Editing a minibinder against a Bdellovibrio OmpA-like protein

The starting design is a helical minibinder of 83 residues, modelled against an OmpA-like domain-containing protein from Bdellovibrio. All structures and outcomes here are computed rather than measured, with each effect resting on a prediction of interface quality.

Target sequence: MHLSSALKIAASLTLVFALGACSSKSKKEDENVIGQRGNRGPDSALSGAAGDLRKSTKFSTLSQNIRFNVGSSELNASSRRALDEIASELKKTSNSYEKIRISGLTDPQGDADRNLRLSEARAMRVRDYLVSRGVSEDKLETIGKGAVARESLGTSSQMARDRRVDFEIVE

Starting design: EKERIKKLEKEIKALEEKLRAKGIDPEEFAEKFFYLYYKIGLSAEAAIAAVLPDASNEDKQLLNDYAINLEVYNDLLRRAAKQ

A model of the two together, with the target as the first chain:
């Protein structure tokens, strides 16, 4: 009971809004080319992307690029662009997996409990973004892992790479 | 899940007591912060600065920790209700 006022305020302000104001979107410019059959050439490196998320090199490459600034759970523009493509991959291959686990991480600096909460928030931001792009929430789970398991702080570049989320396909 | 929720409640209460000791009303801060953060879309850093522009770096860190804990707590409650 002691926390309910602040929490009720936070819950009631969860954003909602998105004007896909496309009443003017009446042109179907690419419908004529939609009859374009997929060129699924057997030699194409895209066969994994078409059917099985585990074989998608696009997914594995893009999922390594979701990074954060110190103390922040905000997604930057490059992360949002990567997540747009990740969402497309997840939707195209939804029958090939049961769940995706989104794990948040921090660099080794700071208090362990604070890092746990920050890592949880990072995973939540990624999940919410993917849901906003049409990924089913039932296919996603989040976990905060806190700081990376490394004995030293590492270089500034290593710490920048620590501030991330990881994706795991859960069968 | 219940244990994680209980631990987080204690952490949030401890943070609120620290904020009150510094003369900061936690409920008033949370109301203003989450409006700016969710409705307006400011970053957490910008929202804290807008609500308390004269806060020290230590106080801004404490406020950021508080905001994150509230967000995580709400999400845990929602997930627990779905299970």
């Amino acid at each position: 009971m002691h926390l309910s006022s602040a929490l009720k305020i936070a819950a009631s302000l969860t954003l909602v809004f998105a004007l896909g104001a496309c009443s003017s979107k009446s042109k179907k410019e690419d419908e004529n080319v939609i009859g374009q059959r997929g060129n699924r050439g057997p030699d194409s490196a895209l066969s994994g992307a078409a059917g099985d998320l585990r074989k998608s090199t696009k997914f594995s490459t893009l999922s390594q690029n979701i990074r954060f600034n110190v103390g922040s759970s905000e997604l930057n523009a490059s992360s949002r662009r990567a997540l747009d493509e990740i969402a497309s991959e997840l939707k195209k291959t939804s029958n090939s997996y049961e769940k995706i686990r989104i794990s948040g991480l921090t660099d080794p600096q700071g208090d362990a409990d604070r890092n746990l909460r920050l890592s949880e928030a990072r995973a939540m931001r990624v999940r919410d973004y993917l849901v906003s792009r049409g990924v089913s929430e039932d296919k996603l789970e989040t976990i905060g892992k806190g700081a990376v398991a490394r004995e030293s702080l590492g270089t500034s570049s290593q710490m920048a790479r620590d501030r991330r989320v990881d994706f795991e396909i859960v069968e | 899940e219940k244990e994680r929720i209980k631990k987080l409640e204690k952490e949030i209460k401890a943070l609120e007591e620290k904020l009150r000791a510094k003369g900061i009303d936690p409920e008033e801060f949370a109301e203003k912060f989450f409006y700016l953060y969710y409705k307006i879309g400011l970053s957490a850093e910008a929202a804290i600065a807008a609500v308390l522009p004269d806060a020290s770096n230590e106080d801004k860190q404490l406020l950021n920790d508080y905001a994150i804990n509230l967000e995580v707590y709400n999400d845990l409650l929602r997930r627990a209700a779905k299970q």

The binder's first and fourth helices lie against an arginine-rich target helix that includes R114, R117, R125 and R127. Binder E11, D65, E71 and D75 form salt bridges there, while I68 and V72 supply nonpolar contact. Binder I12, F34 and Y73 touch the target's hydrophobic N-terminal helix.

Q: Binder D75, in the fourth helix, rests on target M124 and pairs with R127. For predicted binding, is D75→N an improvement or a regression?

A: A regression, and the edit is dropped. The model finds no reliable placement for the binder. Asparagine has nearly the same shape but no charge, so the salt bridge probably matters.

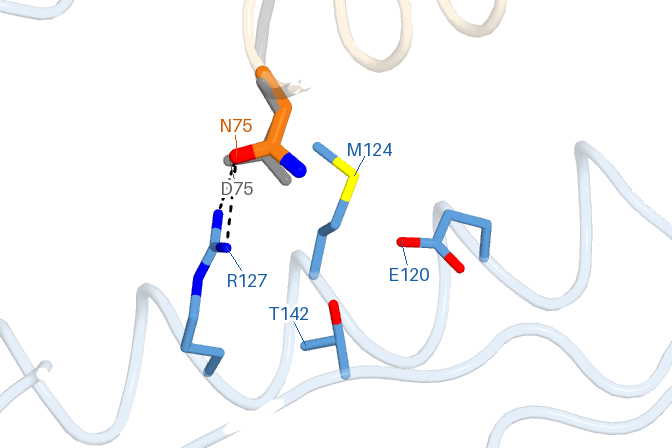
D75→N near target M124 and R127, with the old side chain gray, the new one orange and target residues blue. Throughout, dashed lines are the polar contacts of just the one model drawn; the text follows the consensus of the predictions, so the two can differ.

Q: Binder E9, in the first helix, grazes target L3. If the running best acquires E9→V, which way does predicted binding move?

A: Probably nowhere, so E9 stays. Valine makes no lasting contact, which suggests this position contributes little.

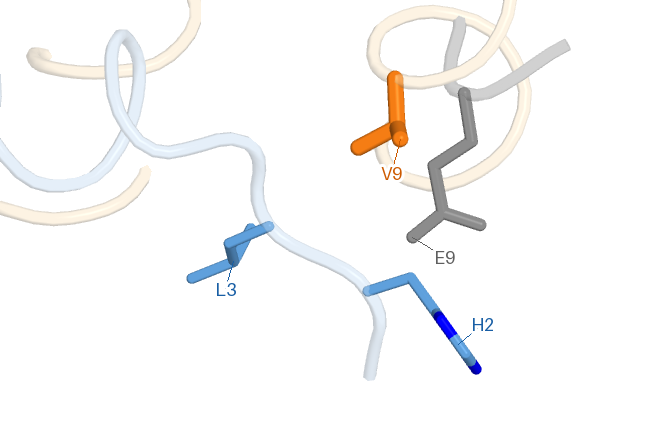
E9→V beside target H2 and L3.

Q: Nearby, binder I12 lies against target L3. Does I12→L affect modelled binding?

A: It doesn't appear to, and I12 stays. Leucine loses the contact, the binder shifts, and its N69 settles against target R117. The touch on L3 seems dispensable.

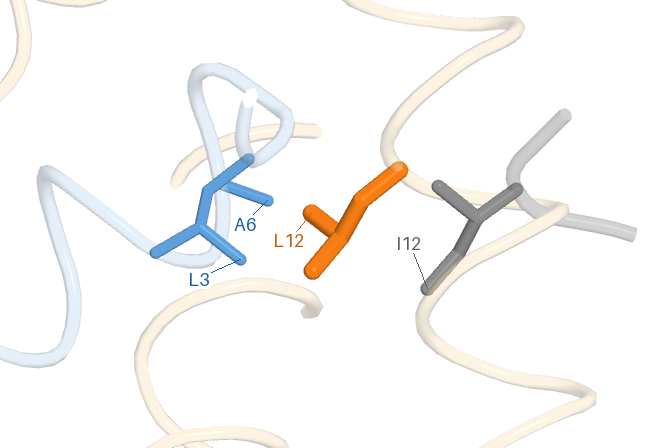
I12→L with target L3 and A6.

Q: Binder N69, in the fourth helix, only brushes target R117. Is N69→Y predicted to be an improvement or a regression?

A: A large improvement, giving a new running best. Tyrosine lies against both target R114 and R117. A broad aromatic ring suits arginine's long stem and flat, charged tip, which likely explains the gain.

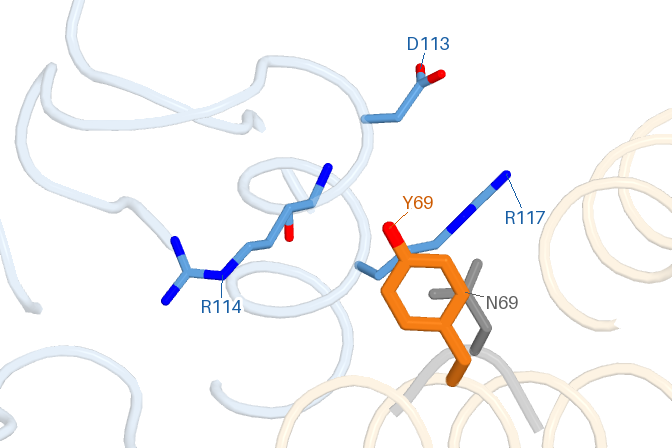
N69→Y with target D113, R114 and R117.

Q: Binder K13, in the first helix, has no stable contact, while E71 pairs with target R125. With K13→E and E71→F, where does predicted binding go?

A: It stays about flat, and the pair is not kept. E13 touches target L3 and F71 leans on R125, while binder Y38 loses target L13. Gains and losses may cancel.

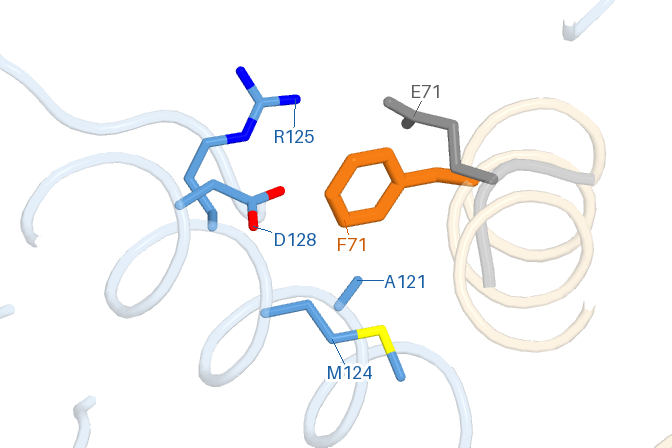
E71→F with target A121, M124, R125 and D128.

Q: Binder E71 still pairs with target R125, and L76, further along the fourth helix, has no regular partner. Do E71→F and L76→Y together affect modelled binding?

A: They seem to: it improves, and both join the running best. F71 covers target A121, M124 and R125, while Y76 touches M124 and hydrogen-bonds to R117 and E120. The rings plausibly bury the nonpolar middle of this target helix. The previous step hints that Y76 matters, but neither edit is tested alone.

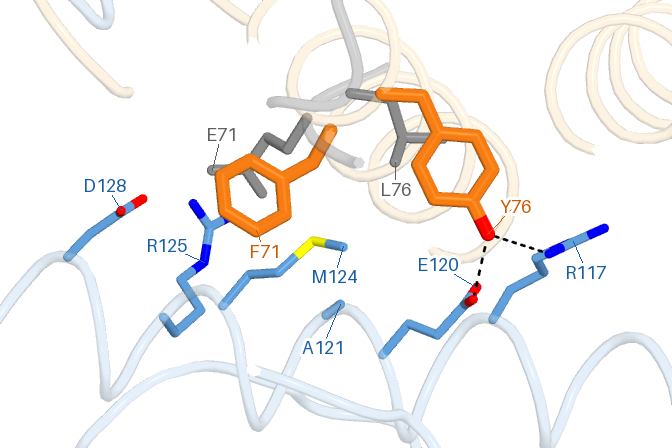
E71→F and L76→Y with target R117, E120, A121, M124 and R125.

Q: Binder A30, in the second helix, grazes target A6, and V72 nestles against target E120, A121 and M124. Are A30→P and V72→A a predicted improvement or regression?

A: A large regression, with no dependable pose, and both are dropped. Alanine may leave a gap at the centre of the interface, and proline may disturb its helix. This step cannot separate the two.

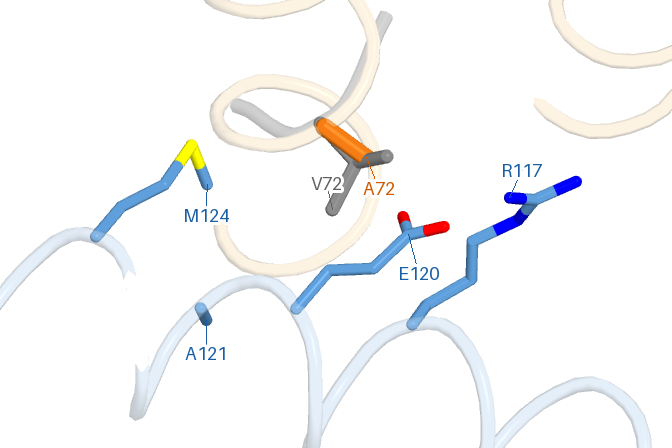
V72→A with target R117, E120, A121 and M124.

Q: Binder K13 has no lasting contact, and N74, in the fourth helix, touches target A11. If the running best acquires K13→E and N74→T, which way does predicted binding move?

A: Upward, most likely, and both are carried forward. E13 meets target M1, and T74 meets L13 and F17. The pose shifts, bringing binder A30 and L70 onto target I9 and binder F34 onto target L13. Threonine's methyl group may suit this greasy helix, though the credit belongs to the pair.

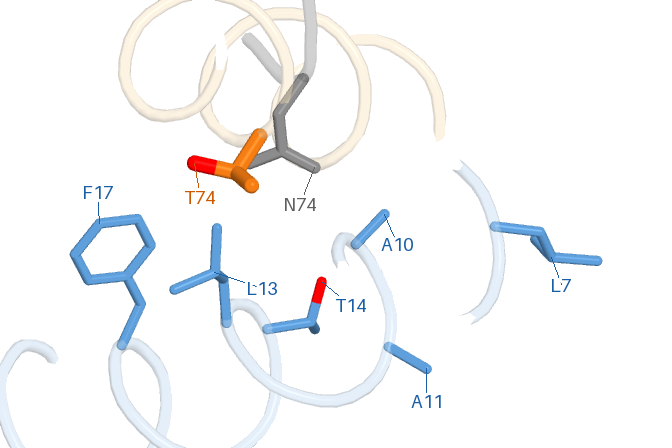
N74→T with target A10, A11, L13, T14 and F17.

Q: Binder R4, in the first helix, pairs with target E120. Binder D75 touches target M124 and pairs with R127, close to the like-charged D128. Do R4→Q and D75→E affect modelled binding?

A: They seem to: it weakens, so neither is kept. Q4 loses its partner, while E75 retains M124 and R127. The binder also loses contact with target I9. Either the missing salt bridge or the longer acid could be responsible.

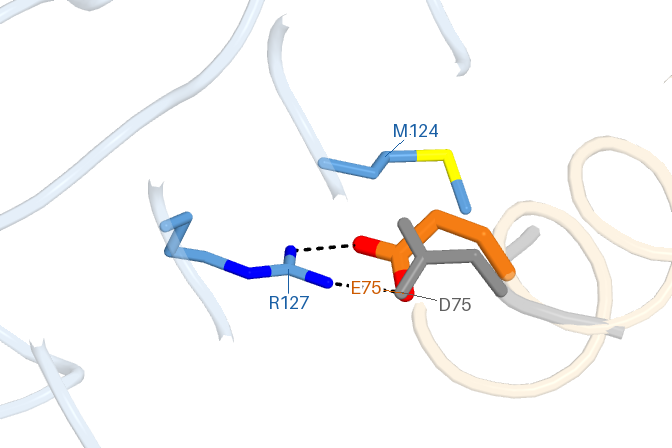
D75→E with target M124 and R127.

Q: Binder F71 covers target A121, M124 and R125, and L77 just reaches target A10. Are F71→W and L77→W a predicted improvement or regression?

A: A large regression, and both are discarded. W71 keeps the same partners and W77 finds none. Binder V72 loses target A121, Y73 loses A10, and Y76 loses its hydrogen bond to R117. The added bulk may unseat the fourth helix.

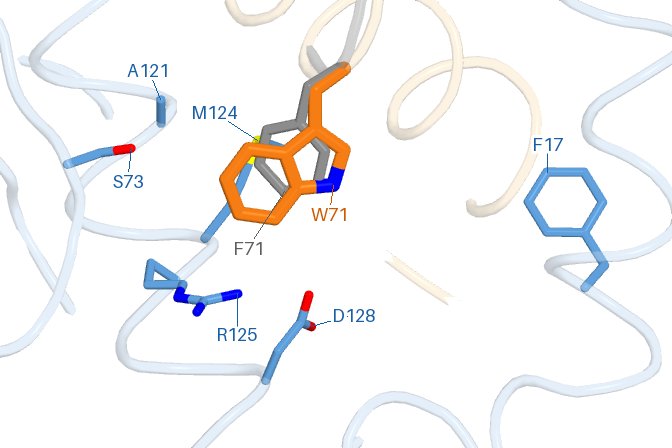
F71→W with target F17, A121, M124 and R125.

Q: Binder Y69 lies against target R114 and R117 and hydrogen-bonds to the R114 backbone. With Y69→R, where does predicted binding go?

A: Sharply downward, so Y69 stays. No trustworthy pose emerges. The edit removes the ring and puts a positive charge beside the target's arginines, which probably repel it.

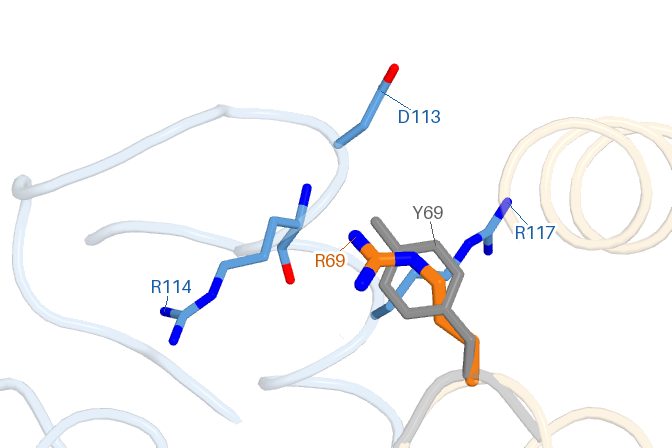
Y69→R, laid onto the earlier design's pose, with target D113, R114 and R117.

Q: Binder N64, in the fourth helix, hydrogen-bonds to the backbone of target loop residue G71. Binder F71 covers target A121, M124 and R125. Do N64→L and F71→L affect modelled binding?

A: They seem to: it weakens, and both are dropped. L64 cannot make the hydrogen bond and only skims G71, while L71 only skims M124. Either loss could explain the decline.

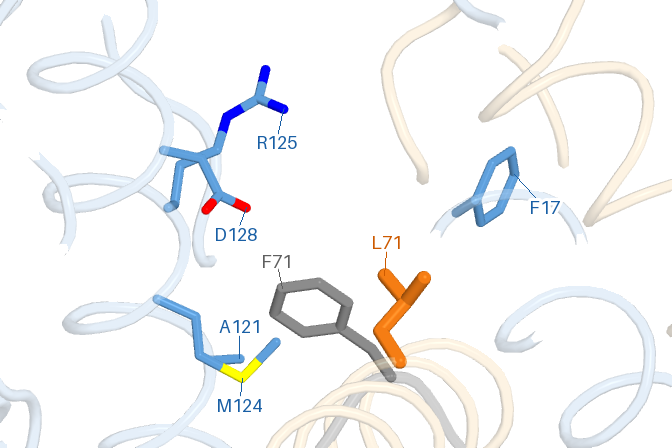
F71→L with target F17, A121, M124 and R125.

Q: Binder L77 grazes target A10, and its neighbour R78 holds no stable contact. Are L77→I and R78→N a predicted improvement or regression?

A: Neither; the variant performs on par and is not adopted. I77 has no regular partner, and N78 hydrogen-bonds to target T14. An added bond at the rim may count for little, since water can offer the same.

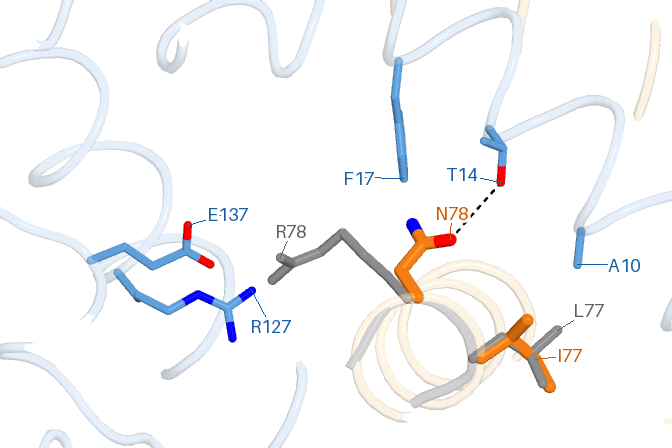
L77→I and R78→N with target A10, T14 and F17.

Q: Binder V72 sits against target E120, A121 and M124. If the running best acquires V72→D, which way does predicted binding move?

A: Far downward, most likely, so V72 stays. The model cannot settle on a pose. Aspartate would bury a charge against nonpolar side chains and next to the acidic E120, a probable mismatch on both counts.

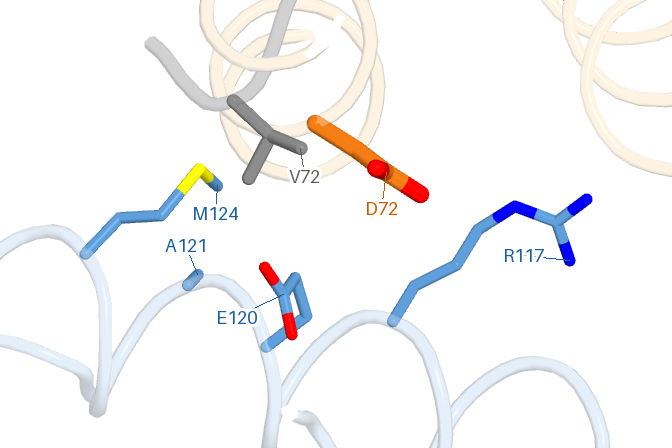
V72→D with target R117, E120, A121 and M124.

Q: Binder E17, in the first helix, brushes target M1, and F71 covers target A121, M124 and R125. Do E17→D and F71→L affect modelled binding?

A: They seem to: it weakens, and neither is kept. D17 loses its faint contact, L71 again barely reaches M124, and binder Y37 lets go of target R125. Both variants with L71 decline, which suggests leucine covers this patch too poorly, though it is never tested alone.

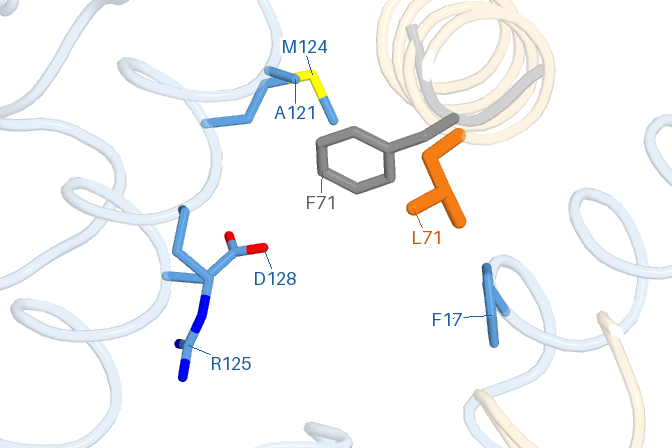
F71→L with target A121, M124, R125 and D128.

Q: Binder D75 touches target M124 and pairs with R127, near D128. Is D75→W a predicted improvement or regression?

A: A regression, so D75 stays. Tryptophan lies on M124 and R127 and hydrogen-bonds to D128, but the salt bridge is gone, as is binder Y76's bond to target R117. With the asparagine and glutamate variants, this suggests a short acid fits best.

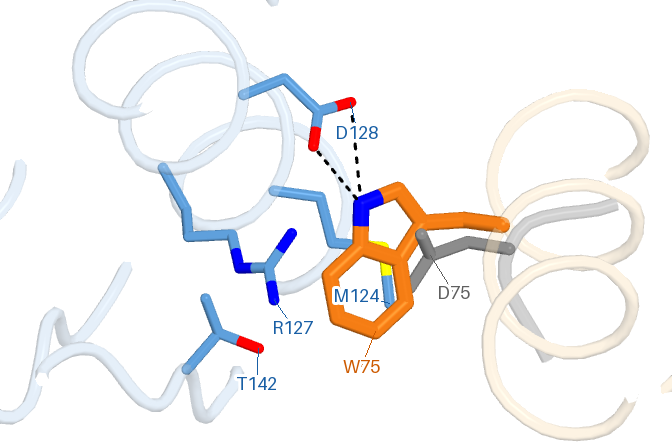
D75→W with target M124, R127 and D128.

Q: Binder E13 touches target M1, while Y69 lies against target R114 and R117 and bonds to the R114 backbone. With E13→D and Y69→H, where does predicted binding go?

A: Steeply downward, and both are dropped. D13 only grazes target M1 and H2. H69 keeps R117 but loses R114, and binder Y76 loses its bond to R117 and its contact with M124. The smaller ring is the likelier cause, given the earlier results at position 69, but D13 may contribute.

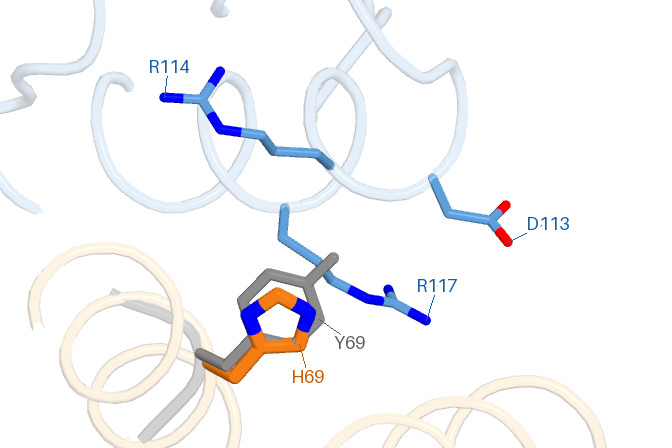
Y69→H with target D113, R114 and R117.

The overall best design carries K13→E, N69→Y, E71→F, N74→T and L76→Y. It is predicted to bind far better than the start, and its modelled interface is a confident one.

Final design: EKERIKKLEKEIEALEEKLRAKGIDPEEFAEKFFYLYYKIGLSAEAAIAAVLPDASNEDKQLLNDYAIYLFVYTDYLRRAAKQ

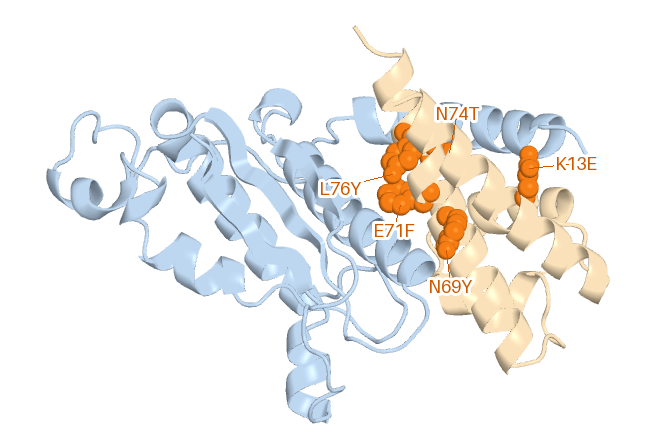
The whole final complex, with the target pale blue, the binder pale orange and the side chains that differ from the start as orange spheres.

The predictions favor a binder whose fourth helix carries the interface. The clearest preferences, each tested by single edits, are tyrosine at binder position 69 against target R114 and R117, a nonpolar residue such as valine at 72 against A121 and M124, and aspartate at 75 paired with R127. Paired edits support phenylalanine at 71 and tyrosine at 76 around target M124, and threonine at 74 against target L13 and F17, accompanied by glutamate at 13.

Around this core, the best model keeps binder R4, K7, E11 and D65 in salt bridges and N64 bonded to the target's G71 loop, although their individual worth is untested. Modest edits at binder positions 9, 12, 77 and 78 make little predicted difference. The predictions argue against a positive charge at 69, an acid at 72 and a neutral residue at 75. Less certainly, they disfavor histidine at 69 and either leucine or tryptophan at 71.